# Minibinder substitutions against POP5

The target is ribonuclease P/MRP protein subunit POP5, from Strongyloididae.

Target sequence: MVKLKHRYFLIEVIFEDNFSQATQYDIIKEIKDKVLEMYGDYGLGTLNSTFGVSVAEVGKGLIVIKVGVESVNFLRGSIPFIVKAGKASCILKILLEAASMRSINKKMVRINLDQLYDKLSNSKSIKEKIEIQEGIIKVTGTNSERVRF

Starting binder: SVEEIKEEVKELIKSIIRVLERRLDEDEDVSKYLSRLFYIMVKFIEAEITNSEEILEEVKEMLEELLKEIQ

Predicted complex (target, then binder):
């Protein structure tokens, strides 16, 4: 029996202002609305099938979107045209498409290491050191072991 | 010399990052080592802010142990 498969999108959510937030519900709703707008009832129906669409927050401004493989083209095509989530203006930037969460986790670790390396190499002032410390605290807080959808 | 220890600590951190990146490319799980590195880096920054040679020595020893463990 053939098992149905998922695809995973690591997404950076970039808000117009630094105080804005969006819920997982707001993001899912906007994705479905955009898929309906661009691909019609067929696109939305495929997205709502057995696998549906799931969103998990994995860091500040970072989410993972899980969809069935049949919906990948609809999701990939719709994300560049999303300009809000709920009432908050934002854009969604695809950082990685992958067949497994293992690949997503690997990318997140790489991003964290690159950020640490850059900040370490260029730090000179106490203000800069405090900013690096705050960044490490944020990464440690978001570097929890398992993503729950 | 405090400045000399600070530079040694920075070089150890860079070496550890390179080793962890290599292990990551080889599909190894580096999660626990990354968690240790983050903890040590918070202590290093605290040591820099307070200019504490004693804490810098501790940080250096923790980094040397970590590097030995992962090489």
């Amino acid at each position: 029996m053939v098992k149905l498969k998922h695809r995973y999108f690591l997404i950076e959510v970039i808000f117009e202002d630094n105080f804005s937030q969006a819920t997982q519900y707001d993001i899912i709703k906007e994705i479905k609305d955009k898929v309906l707008e661009m691909y019609g009832d067929y696109g939305l129906g495929t997205l709502n099938s057995t696998f549906g669409v799931s969103v998990a927050e994995v860091g500040k401004g970072l989410i993972v979107i899980k969809v069935g493989v049949e919906s990948v083209n609809f999701l990939r095509g719709s994300i560049p045209f999303i300009v809000k989530a709920g009432k908050a203006s934002c854009i969604l930037k695809i950082l990685l498409e992958a067949a497994s969460m293992r690949s997503i986790n690997k990318k997140m670790v790489r991003i964290n290491l690159d950020q640490l390396y850059d900040k370490l190499s260029n730090s000179k002032s106490i203000k800069e050191k405090i900013e690096i410390q705050e960044g490490i605290i944020k990464v440690t807080g978001t570097n929890s072991e398992r993503v729950r959808f | 010399s405090v400045e000399e220890i600070k530079e040694e600590v920075k070089e150890l951190i860079k070496s550890i990052i390179r080793v962890l990146e290599r292990r990551l490319d080889e599909d190894e799980d580096v999660s626990k080592y990354l968690s240790r590195l983050f903890y040590i880096m918070v202590k290093f920054i605290e040591a820099e802010i307070t200019n504490s040679e004693e804490i810098l020595e501790e940080v250096k020893e923790m980094l040397e142990e970590l590097l030995k463990e992962i090489q």

All structures and binding outcomes here are computed, with no affinity measurements behind them.

## Side chains on both binder helices

What does I17->Q do to the starting design, whose I17 on helix 1 rests against the target's L113 and Y117?

Prediction: The mutant ranks far lower, with no reliable binding mode. A polar amide probably suits this hydrophobic patch poorly.

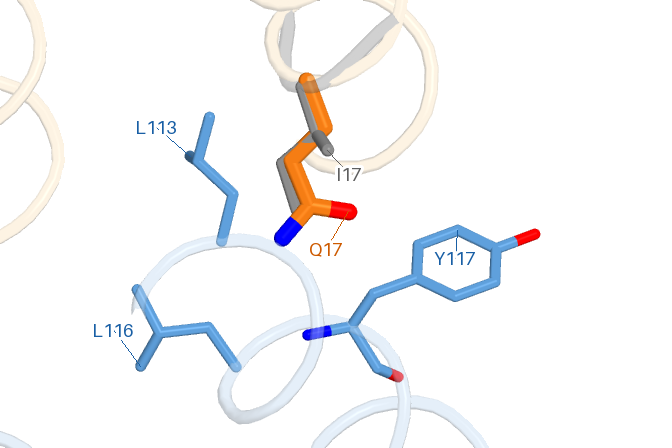
I17->Q overlaid on the earlier pose near L113, L116 and Y117, with the old side chain gray, the new one orange and target residues blue. Dashes in these pictures mark polar contacts in a single prediction; the description keeps to bonds found in a majority of the models.

On helix 2, V42 touches the target's I136. How does V42->L fare?

Prediction: The modelled interface improves, making this mutant the incumbent. Leucine also reaches target Q133 and I137, so its extra length likely helps. Elsewhere, binder K10 gains hydrogen bonds to Y117 and S121, while binder I13, I17 and L34 lose some packing.

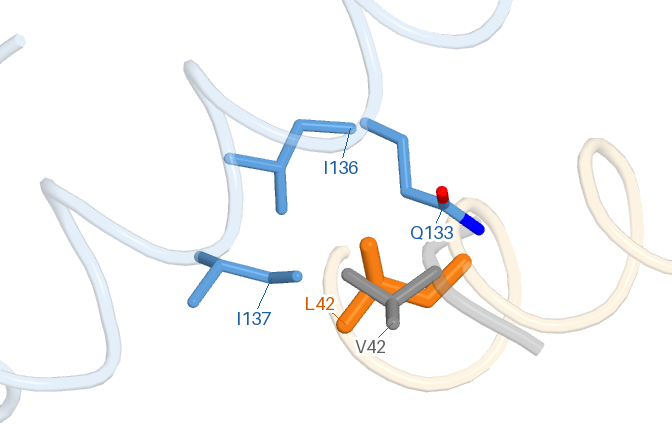
V42->L with target Q133, I136 and I137.

Binder S31 on helix 2 only grazes the target's V147. What follows from S31->D?

Prediction: It ranks lower than the incumbent. Aspartate finds no lasting partner, and binder K10 loses its backbone hydrogen bond to Y117. Repulsion from nearby target E145 may contribute.

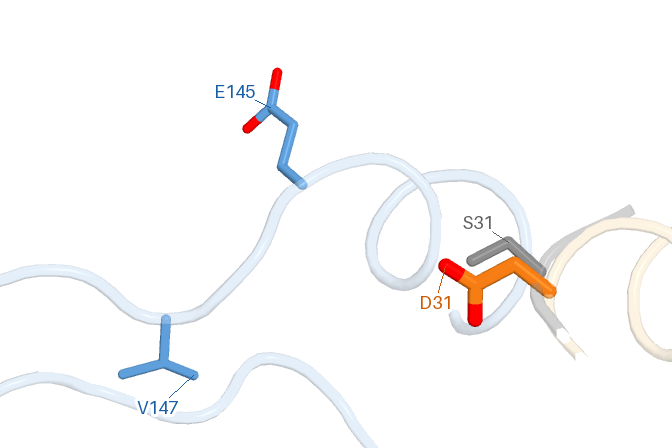
S31->D with target E145 and V147.

What about E48->Q, where the helix 2 glutamate lies against target K129 and forms a salt bridge with it?

Prediction: The mutant is a much poorer predicted binder, and its placement becomes uncertain. Glutamine keeps the size but drops the charge, suggesting that the salt bridge matters.

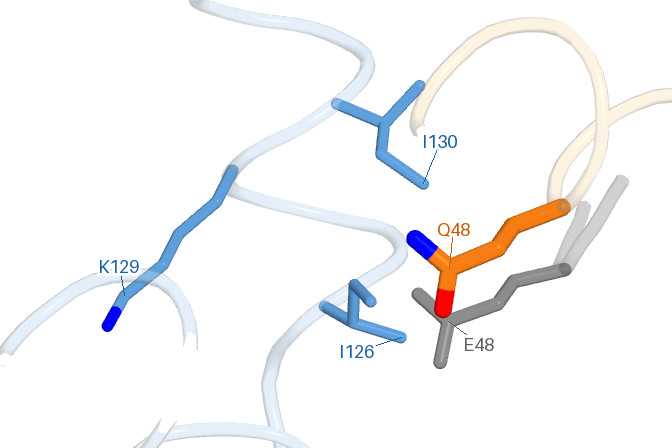
E48->Q with target I126, K129 and I130.

## The hydrophobic face and its edges

Binder L24 contacts target K106 and V109, L42 contacts Q133, I136 and I137, and F44 contacts L120. What happens with L24->F + L42->I + F44->N?

Prediction: The mutant ranks far lower and has no dependable docking position. Added bulk, altered branching or lost aromatic packing could each be responsible.

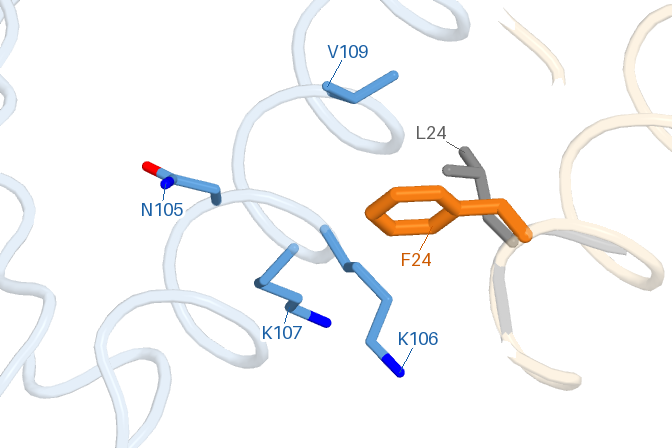
L24->F overlaid on the earlier pose near target N105, K106, K107 and V109.

Helix 2's L34 leans on the target's L113. How does L34->N compare?

Prediction: The modelled interface deteriorates sharply. Asparagine touches V109 instead, and binder K10 loses its hold on Y117 and S121, although I13, I17 and L37 gain packing. The shorter, polar side chain probably replaces leucine poorly against L113.

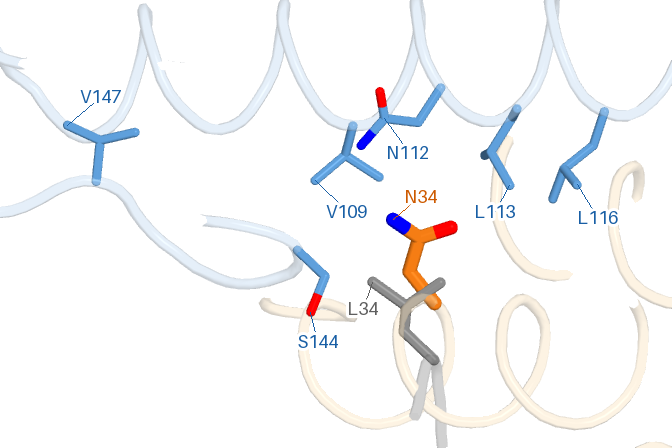
L34->N with target V109, N112, L113, L116, S144 and V147.

What is the effect of I13->T on helix 1, where isoleucine meets the target's Y117?

Prediction: It is expected to hurt badly, leaving no trustworthy arrangement of the complex. Threonine keeps the branching but likely offers the ring too little nonpolar surface.

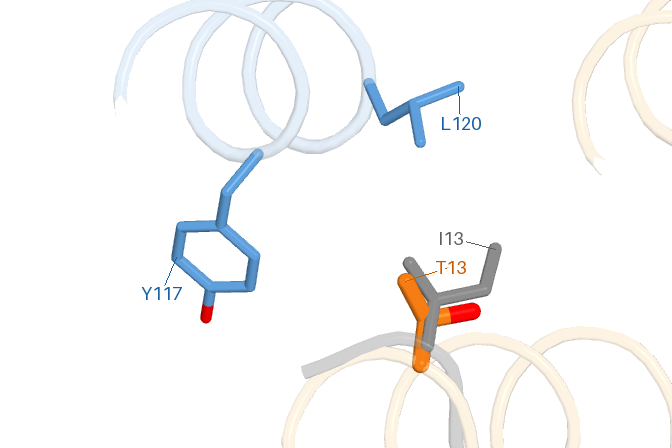
I13->T with target Y117 and L120.

Back at binder L34, which sits against target L113, what does L34->I do?

Prediction: This mutant ranks far below the incumbent. Isoleucine keeps L113 and adds V109, and binder I13 reaches L120, but K10 again lets go of Y117 and S121. Since asparagine also fares badly, leucine's shape and hydrophobicity both seem important.

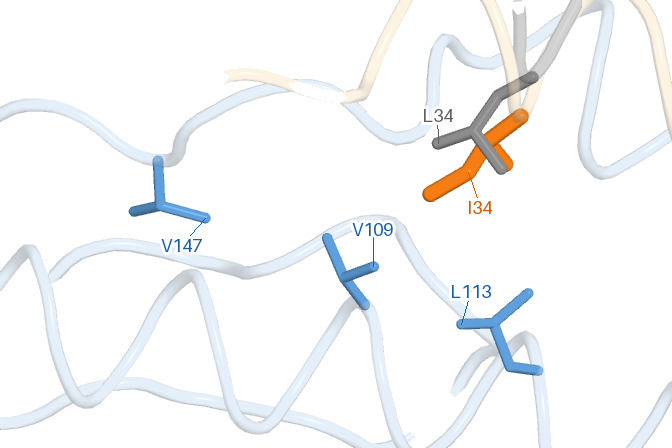
L34->I with target V109, L113 and V147.

How does S31->A turn out, given that serine's faint contact with target V147?

Prediction: It is a much poorer predicted binder. Alanine makes no persistent contact and the binder shifts, gaining packing through I13, I17 and L24 while losing the K10 contacts. Alanine is uncharged, so repulsion cannot account for both S31 results, and the local contacts leave this one unexplained.

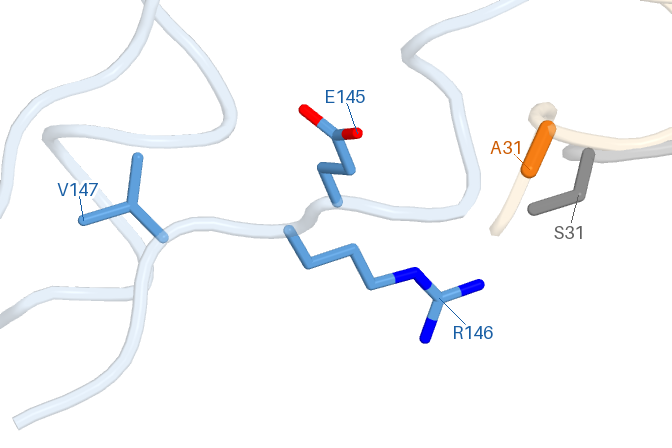
S31->A with target E145, R146 and V147.

## Around target R110 and Y117

Binder K10 hydrogen-bonds with target Y117 and S121, K14 lies on Y117, and E48 pairs with K129. What comes of K10->S + K14->Y + E48->W?

Prediction: The ranking falls steeply, and no binding mode is convincing. Losing the charge at 48 would fit the E48->Q result, but the substitutions cannot be judged separately.

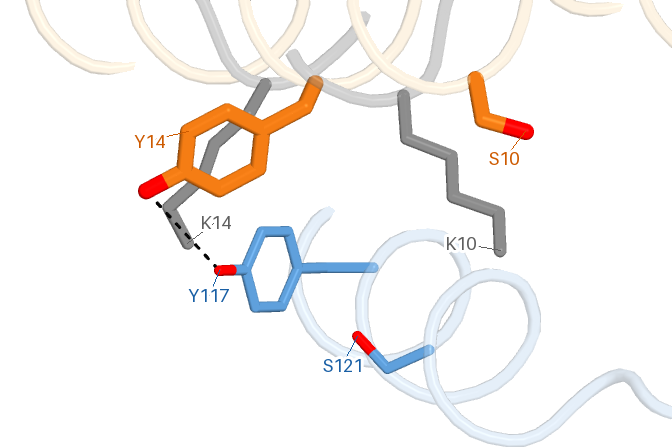
K14->Y and K10->S with target Y117 and S121.

Helix 1's E21 rests on target R110 and forms a salt bridge with it, close to the like-charged D114. What does E21->F bring?

Prediction: The mutant ranks higher and becomes the incumbent, retaining L42. The ring lies against R110, L113 and D114, and a backbone hydrogen bond links the residue to R110. Broader packing and relief of repulsion probably outweigh the lost salt bridge.

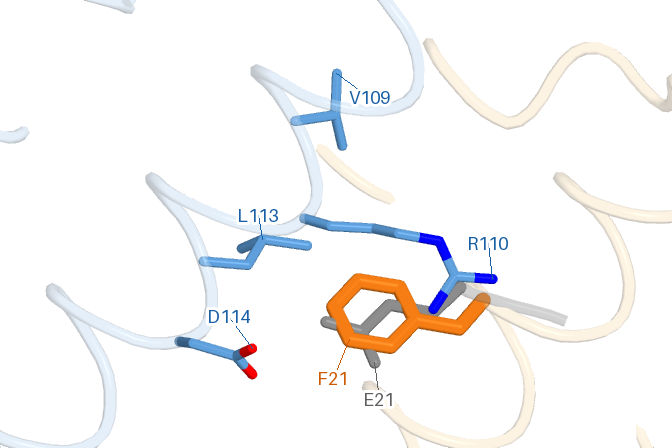
E21->F with target V109, R110, L113 and D114.

With binder K14 resting on target Y117, how does K14->R fare?

Prediction: It is expected to hurt considerably. Arginine keeps Y117 and adds a salt bridge to D114, while binder M41 loses contact with L116. These changes do not readily explain so large a drop, but a new ion pair evidently guarantees no gain.

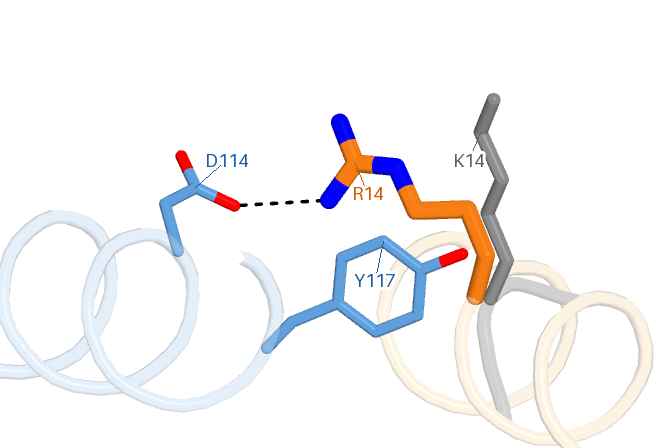
K14->R with target D114 and Y117.

## The hydrophobic pocket and the end of helix 1

Helix 2's F38 nestles among target L113, L116, I136, V139, T140, V147 and F149. What does F38->M do?

Prediction: The modelled interface deteriorates severely, and the binder's position becomes unclear. Flexible, unbranched methionine may fit this pocket less well than the ring.

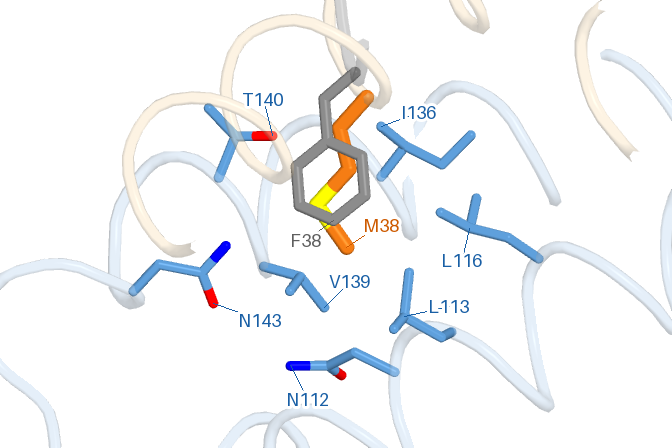
F38->M with target N112, L113, L116, I136, V139, T140 and N143.

At the end of helix 1, D25 forms a salt bridge with target R110. What about D25->F?

Prediction: The mutant ranks far lower, without a credible docked structure. With F21 in place, the substitution removes the binder's remaining salt bridge to R110, which a ring here apparently cannot replace.

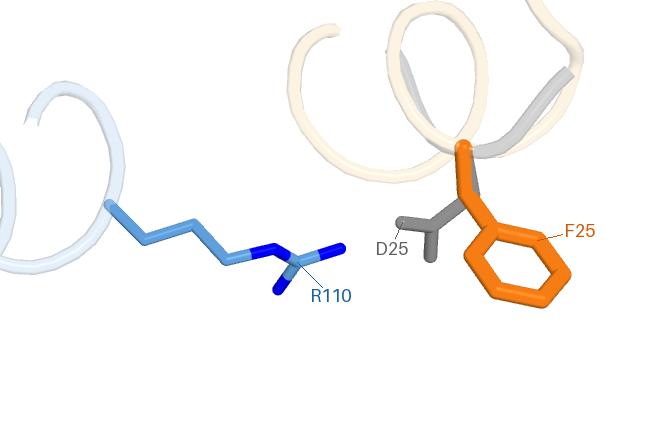
D25->F overlaid on the earlier pose near target R110.

What happens with F38->V, in the pocket that includes target L116, I136 and F149?

Prediction: It is a far poorer predicted binder, with no settled placement. Valine is probably too short to reach the pocket walls.

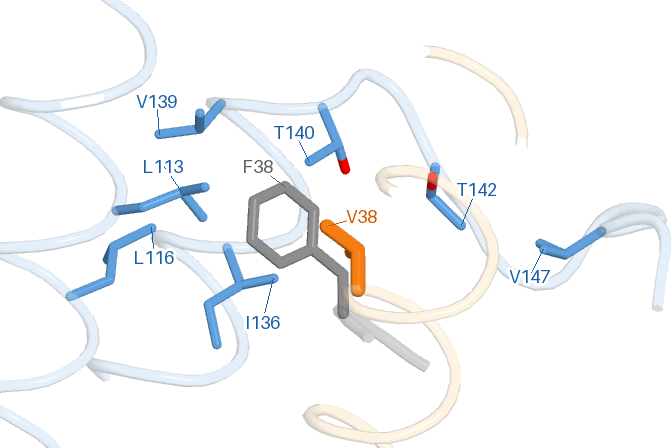
F38->V with target L113, L116, I136, V139, T140, T142 and V147.

Binder L20 on helix 1 has no regular target partner, S31 now brushes target E145, and F38 occupies the pocket. How does L20->I + S31->G + F38->L compare?

Prediction: The modelled interface improves, and this mutant takes over as incumbent. I20 lightly touches L113, G31 has no lasting contact, and L38 meets I136, T140 and V147, while binder M41 loses I136. Leucine may offer a workable mix of reach and branching, but no single substitution can be credited, and the contacts do not explain the gain.

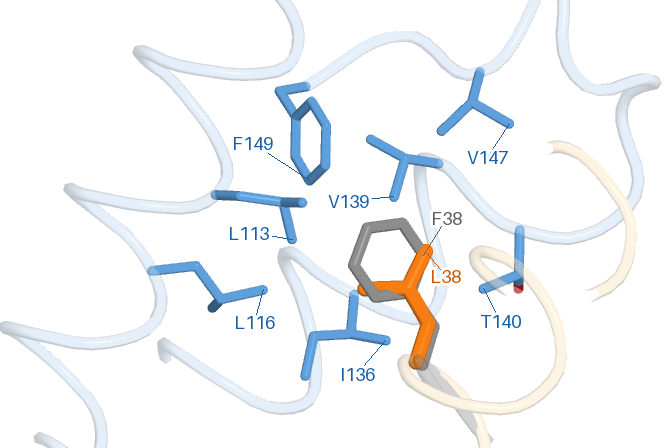
F38->L with target L113, L116, I136, V139, T140, V147 and F149.

## The resulting interface

The best design carries L20->I + E21->F + S31->G + F38->L + V42->L. It ranks far higher than the start, with a confidently predicted interface.

Final binder: SVEEIKEEVKELIKSIIRVIFRRLDEDEDVGKYLSRLLYIMLKFIEAEITNSEEILEEVKEMLEELLKEIQ

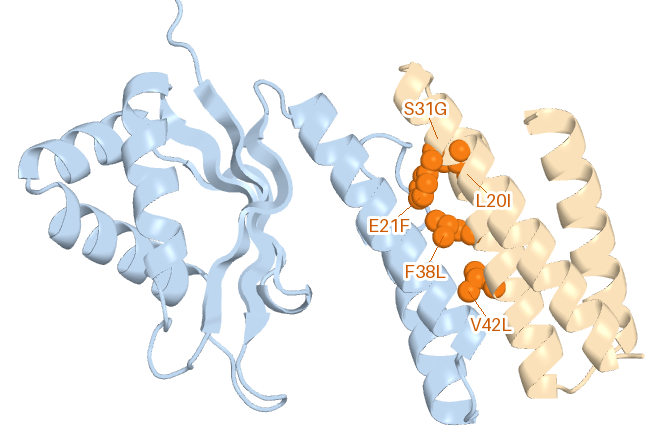
The final complex, with the target pale blue, the binder pale orange and side chains that differ from the start as orange spheres.

What does this target want from a binder?

The predictions favor a hydrophobic face with carefully matched shapes. On the binder, that means isoleucines at 13 and 17 against target Y117, phenylalanine at 21 over R110 and L113, leucine at 34 against L113, and leucine at 42 beside I136 and I137. Position 38 accommodates phenylalanine, or leucine when accompanied by I20 and G31. Binder L24, M41, F44 and I45 extend the modelled packing, though none is tested alone.

At the edges, the predictions favor acids at binder 25 and 48, paired with target R110 and K129. They also favor keeping K14 and the contacts of K10 with Y117 and S121, which weaken in several lower-ranked mutants.

They argue against polar replacements at 13, 17 and 34, isoleucine at 34, methionine or valine at 38, arginine at 14, and aspartate or alanine at 31.